# Fitting a minibinder to a rattlesnake fused toxin

The target was the fused toxin protein of the rattlesnake Sistrurus catenatus edwardsii. Its site combined helices and loops, with hydrophobic side chains beside an arginine and accessible backbone groups.

Target sequence: QDPPRFCSLPAETGECRGRIPRFYYNSASKQCEQFFYSGCGGNANNFETKDQCHYTCVEKPGVCPPRPQQQGQEGKNCENDWKCPGQQKCCRYRGKTECKDAVFEKFASTTRTPTSIGSTPVGSSVPT

Starting minibinder, 63 residues: SPEEIRRELRRFIRFLRRYRRLISEEDLAYVRRVERKLRRGRFTEKMVYELEAITWKVRRKLQ

Here is the predicted structure of the unmutated complex.
Amino acid sequence: QDPPRFCSLPAETGECRGRIPRFYYNSASKQCEQFFYSGCGGNANNFETKDQCHYTCVEKPGVCPPRPQQQGQEGKNCENDWKCPGQQKCCRYRGKTECKDAVFEKFASTTRTPTSIGSTPVGSSVPT
Amino acid sequence: SPEEIRRELRRFIRFLRRYRRLISEEDLAYVRRVERKLRRGRFTEKMVYELEAITWKVRRKLQ
Repeated sequence: QDPPRFCSLPAETGECRGRIPRFYYNSASKQCEQFFYSGCGGNANNFETKDQCHYTCVEKPGVCPPRPQQQGQEGKNCENDWKCPGQQKCCRYRGKTECKDAVFEKFASTTRTPTSIGSTPVGSSVPT
Repeated sequence: SPEEIRRELRRFIRFLRRYRRLISEEDLAYVRRVERKLRRGRFTEKMVYELEAITWKVRRKLQ
């Protein structure tokens, strides 16, 4: 899977007179870098924060699952999420990398049903 | 090719129509502008990139 195609667009300042710090994905360096946006025009490779740029163009959504019980050597080290198939992320465990299915844990434990008005909404969120 | 661009624009628009409640007013206005230009055969490759970006914003909200 490739990163979104708009991540490959050049940083485009536009033709207004502003000087607004923004971030774009630099395909050559494979990193998000700052540029100054004029306030109008431009293209979709333009993010308000480095994190927005990073989690759009540099790595896939979701988080790596917990470290597996046994992490042997991998025949396929991954350099980044885009070297992994589908929606898998490149996860680092004990200095090694491997492709794993992403986890969206904040939705798994707190999507308590609102149909139970007046019930205890935090039954599953026990801090231990 | 122009036919491939048209097909991709239609695919993105179909997806975005389905989830229009997740689209900002500014982005929705752009999608509607692309729809009008698509009907007139005045579409561009840049429109594909821009709709793709909107689609990714929506996909994030669905996660």

Binder helix 3 supplied most of the initial interface, lying against target Pro4, Arg5, Phe6 and Leu9 and hydrogen-bonding to the target backbone at Gly42, Ala44 and Tyr55. All structures and binding outcomes were computed, not measured. Each trial mutated the incumbent, the best binder so far, and mutations carried forward only where stated.

## Helix 3 and the patch around target Phe6

Trial 1 made p.Glu26Lys + p.Glu50Met. Binder Glu26 had no stable partner, while Glu50 hydrogen-bonded to the target Ala44 backbone. Predicted binding was essentially unchanged relative to the incumbent. Lys26 hydrogen-bonded to target Tyr37, and Met50 rested against target Asn43 and Ala44, perhaps only compensating for the lost backbone bond and reduced packing elsewhere.

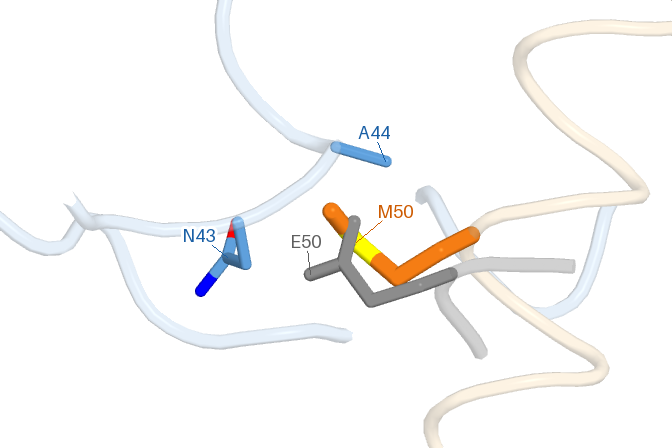
The p.Glu50Met site beside target Asn43 and Ala44, with the old side chain gray, the new orange and target residues blue. Here and below, any dashes link polar atoms that lie close in one sampled model; the text counts only contacts that most of the models share.

Trial 2 combined p.Phe12Tyr + p.Thr44Asp + p.Tyr49Phe + p.Thr55Ser. Binder Phe12 grazed target Arg5, Tyr49 covered target Arg5 and Leu9, and neither threonine was engaged. One would expect this variant to bind about as tightly as the incumbent. In a shifted pose, Tyr12 hydrogen-bonded to target Arg5 and Phe49 added target Phe6, without evident net benefit.

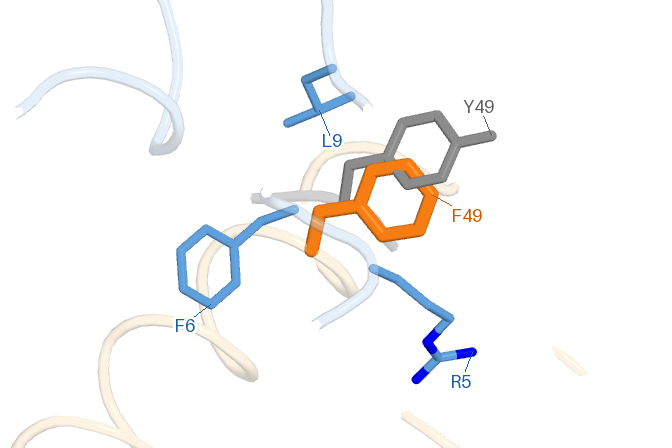
The p.Tyr49Phe site with target Arg5, Phe6 and Leu9.

Trial 3 made p.Ile5Met + p.Tyr49Leu, replacing a noncontacting isoleucine and the tyrosine over target Arg5 and Leu9. According to the model, the pair slightly increased binding, and it became the incumbent. Met5 stayed unengaged, Leu49 additionally reached target Phe6, and binder Lys46 gained a salt bridge to target Glu12. Leucine may have fitted the hydrophobic patch more comfortably, although its effect was not isolated.

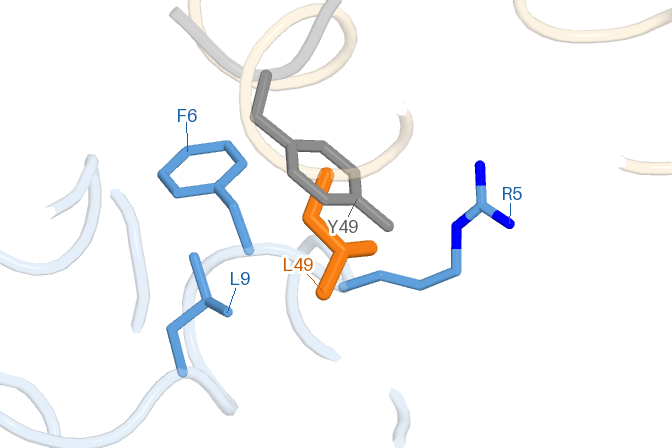
The p.Tyr49Leu site with target Arg5, Phe6 and Leu9.

Trial 4 introduced p.Met5Ile + p.Tyr19His + p.Leu49Tyr + p.Glu50Gln. Binder Met5 and Tyr19 lacked lasting contacts, Leu49 covered the patch, and Glu50 met target Asn43 and Ala44. In this variant, predicted binding was weaker than in the incumbent. The binder could not be placed reliably, so contacts offered no explanation.

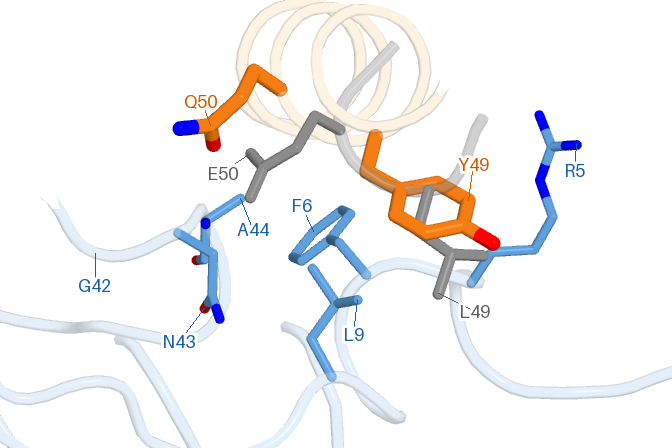
The p.Leu49Tyr + p.Glu50Gln sites with target Arg5, Phe6, Leu9 and Gly42 to Ala44.

Trial 5 made p.Glu52Trp + p.Ala53Ile + p.Arg60Phe + p.Gln63Tyr. Binder Glu52 formed a salt bridge with target Arg5 and hydrogen bonds to the target backbone at Arg5 and Phe6. Ala53 touched target Phe6, Arg60 brushed target Tyr55 and Pro61, and Gln63 bonded to target Gln87. The prediction was weakened binding, with an uncertain pose. Lost polar bonds and crowding near target Phe6 were both plausible causes.

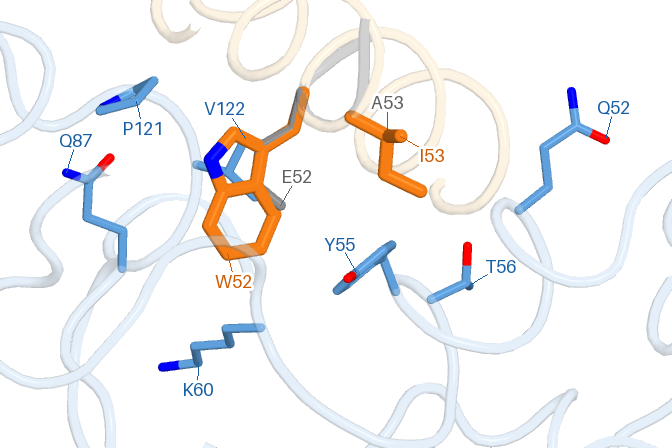
The p.Glu52Trp + p.Ala53Ile sites near target Gln52, Tyr55, Thr56 and Lys60, with the old binder overlaid on the new pose.

Trial 6 tested p.Leu49Tyr + p.Glu50Gln alone, changing the residues on the hydrophobic patch and target Ala44. One would expect this variant to bind more weakly than the incumbent. No dependable pose emerged. The pair thus sufficed for a loss without the other mutations of trial 4, though neither member could be singled out.

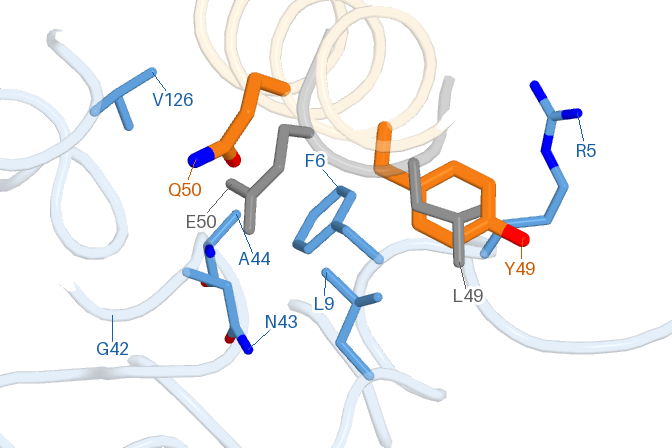
The p.Leu49Tyr + p.Glu50Gln sites with target Arg5, Phe6, Leu9, Asn43, Ala44 and Val126.

Trial 7 paired p.Glu26Lys + p.Trp56Phe. Binder Glu26 was unengaged, while Trp56 lay against target Pro4, Phe6, Thr56 and Trp82. According to the model, binding increased, and both mutations were kept. Lys26 only skimmed target Tyr37, and Phe56 retained every partner except target Trp82. Since Lys26 had also appeared in neutral trial 1, a better fit of the smaller ring seemed likelier, but remained unproven.

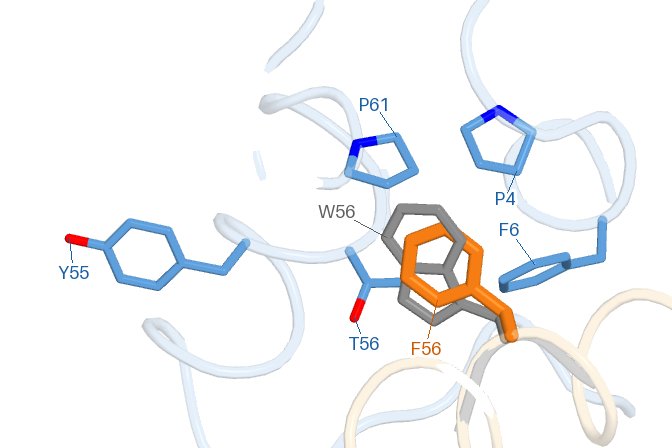
The p.Trp56Phe site near target Pro4, Phe6 and Thr56, with the old binder overlaid on the new pose.

## The polar contacts

Trial 8 made p.Glu52Gln + p.Arg60Glu. Binder Glu52 held target Arg5 and Phe6, and Arg60 bonded to the target Tyr55 backbone. In this variant, modelled binding was far weaker than in the incumbent, and the pose was unresolved. Either change could have been responsible: glutamine lacks the charge for a salt bridge, and glutamate cannot donate a hydrogen bond to a backbone carbonyl.

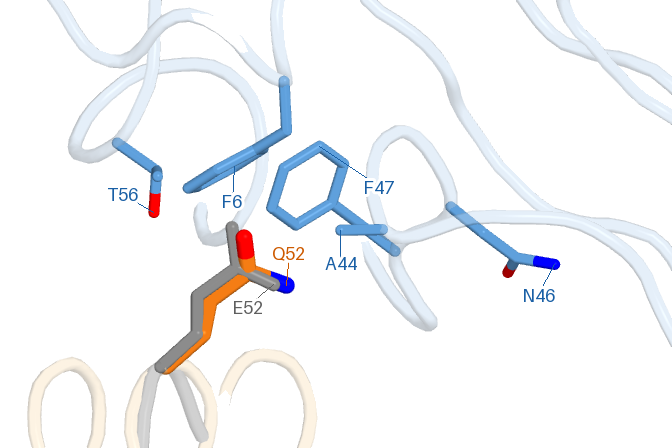
The p.Glu52Gln site near target Phe6, Ala44, Asn46 and Phe47, with the old binder overlaid on the new pose.

Trial 9 introduced p.Glu8Asp + p.Glu50Tyr. Binder Glu8 paired with target Arg5, and Glu50 contacted target Asn43 and Ala44. Predicted binding was greatly weakened relative to the incumbent. No trustworthy pose showed why, but tyrosine may have crowded the target loop, or the shorter aspartate may have sat poorly beside the arginine.

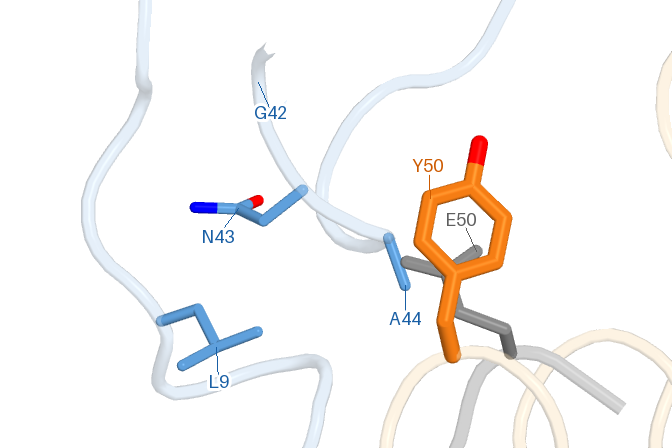
The p.Glu50Tyr site with target Leu9, Gly42, Asn43 and Ala44.

## The faces of helices 2 and 3

Trial 10 combined p.Arg32Lys + p.Met47Asn + p.Glu50Met + p.Lys57Phe. Of the old residues, only Glu50 had steady contacts, with target Asn43 and Ala44. One would expect this variant to bind far more tightly, and it became the incumbent.

The pose shifted and engaged the target's C-terminal tail. Met50 touched target Asn43, Ala44 and Ile117, while Phe57 bridged target Phe6 and Thr56 to the tail's Pro114, Ser116 and Ile117. Binder Lys26 now hydrogen-bonded to the tail backbone at Ile117 and Ser119, whereas Lys32 and Asn47 stayed unengaged. The new hydrophobic side chains probably offered the tail a resting surface, though their contributions were not separated.

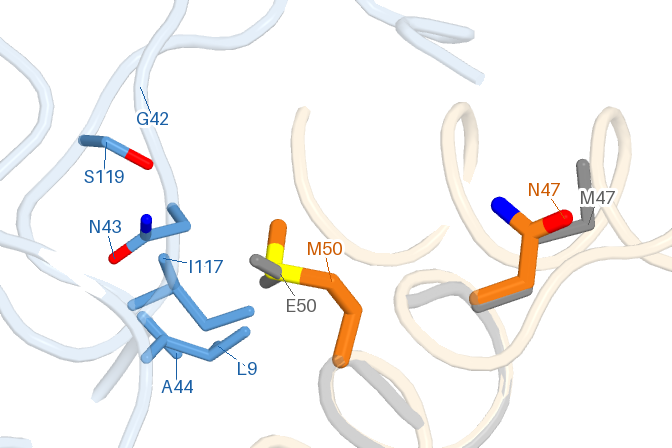
The p.Met47Asn + p.Glu50Met sites near target Asn43, Ala44 and Ile117, with the old binder overlaid on the new pose.

Trial 11 made p.Lys32Arg + p.Leu49Phe. Binder Lys32 had no regular partner, and Leu49 covered target Arg5, Phe6 and Leu9. According to the model, binding decreased sharply. Arg32 remained unengaged, Phe49 missed target Phe6, and the binder moved, with Lys26 leaving its tail partners for target Gly123. A ring tolerated in trial 2 may have been too bulky for this newer arrangement.

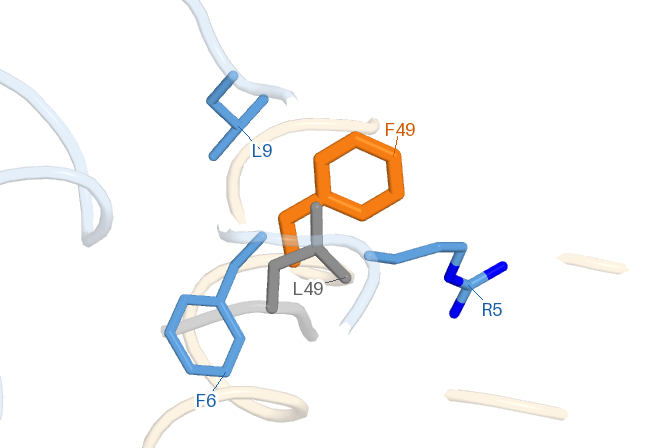
The p.Leu49Phe site with target Arg5, Phe6 and Leu9.

Trial 12 introduced p.Phe12Tyr + p.Leu49Phe + p.Met50Gln + p.Arg59Lys. Binder Phe12 grazed target Arg5, Leu49 covered the patch, Met50 linked target Asn43 and Ala44 to Ile117, and Arg59 was unengaged. Here, predicted binding was far weaker than in the incumbent. Tyr12 bonded to target Arg5 and Phe49 kept the patch, while Gln50 bonded to target Ala44 but lost target Ile117. Binder Lys26 again changed partners, suggesting that new hydrogen bonds could not offset a disturbed tail.

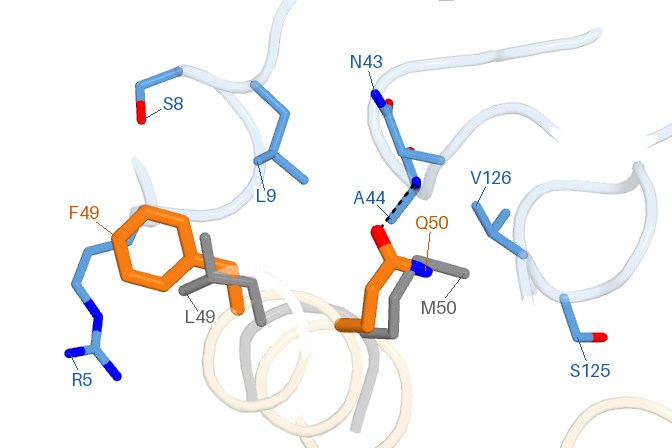
The p.Leu49Phe + p.Met50Gln sites with target Arg5, Leu9, Asn43, Ala44 and Val126.

## Target Arg5 and the tail

Trial 13 paired p.Glu8Gln + p.Lys61Asn. Binder Glu8 formed a salt bridge with target Arg5, and Lys61 bonded to the target Thr115 backbone. Predicted binding was about unchanged. Gln8 merely brushed target Arg5, Asn61 bonded to the target Pro114 backbone, and new hydrogen bonds reached target Ser116. The salt bridge appeared dispensable, or at least replaceable.

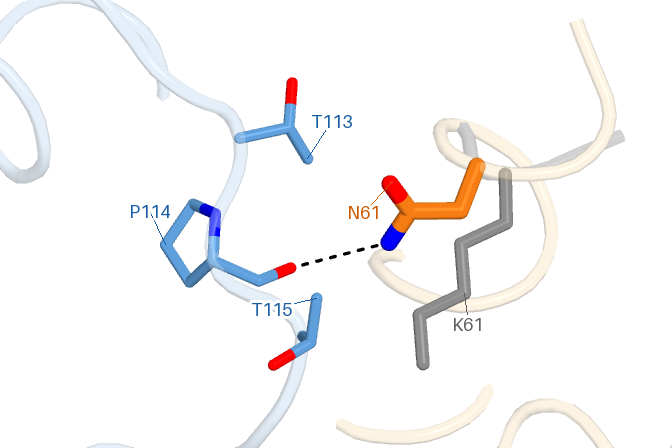
The p.Lys61Asn site with target Thr113, Pro114 and Thr115.

Trial 14 made p.Val48Tyr + p.Phe57Val. Binder Val48 scarcely reached target Arg5, while Phe57 joined target Phe6 and Thr56 to the tail. One would expect binding about as tight as the incumbent's. Tyr48 hydrogen-bonded to target Arg5, which lost its salt bridges to binder Glu8 and Glu52, and Val57 lay against target Pro114, Thr115 and Ser116. A smaller hydrophobic residue may have sufficed, unless Tyr48 masked a loss.

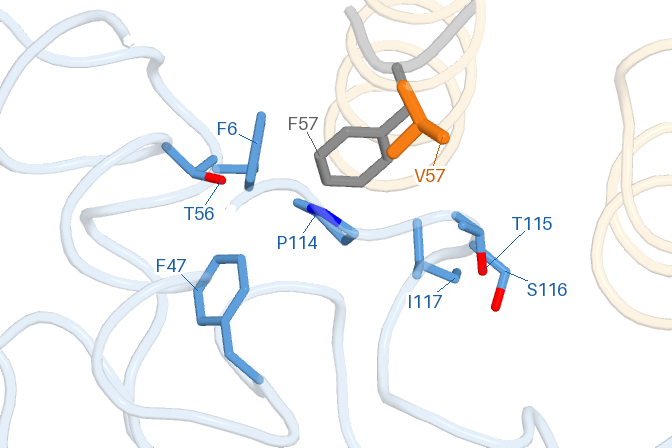
The p.Phe57Val site with target Phe6, Thr56 and Pro114 to Ile117.

Trial 15 introduced p.Lys26Asn + p.Ile54Val. Binder Lys26 contacted target Ile117, Ser119 and Thr120, and Ile54 touched target Ile117. According to the model, binding was essentially unaffected. In a shifted pose, Asn26 bonded to the target backbone at Pro121 and Gly123, while Val54 retained target Ile117. The tail apparently accepted some alternative polar pairings.

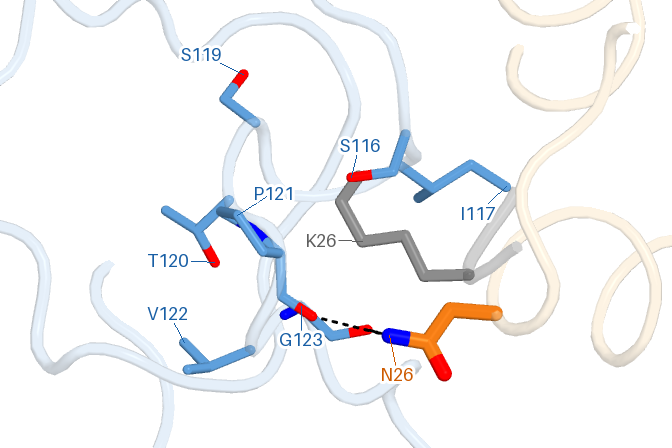
The p.Lys26Asn site with target Ile117, Ser119, Pro121 and Gly123.

## The interface as a whole

The best design came from trial 10 and was predicted to bind far better than the start. It carried p.Ile5Met + p.Glu26Lys + p.Arg32Lys + p.Met47Asn + p.Tyr49Leu + p.Glu50Met + p.Trp56Phe + p.Lys57Phe.

Final sequence: SPEEMRRELRRFIRFLRRYRRLISEKDLAYVKRVERKLRRGRFTEKNVLMLEAITFFVRRKLQ

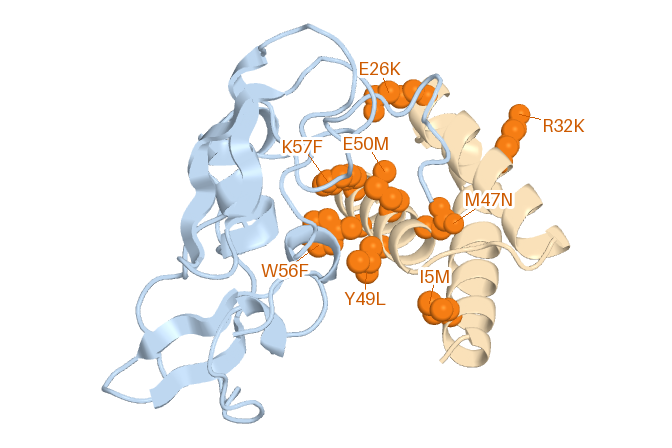
The final complex, with the target pale blue, the binder pale orange and side chains differing from the start as orange spheres.

The predictions favored a hydrophobic face on binder helix 3, with Leu49, Ala53 and Phe56 around target Phe6, and Met50 plus nonpolar residues at 54 and 57 against the tail near target Ile117. They also favored retaining polar partners for the target backbone: binder Glu52 and Arg60, and hydrogen-bond donors at 26 and 61. The salt bridges to target Arg5 seemed more negotiable.

The changes to avoid, each seen only in combination, were returning an aromatic ring to binder position 49, placing glutamine or tyrosine at 50, and replacing Glu52 and Arg60 together.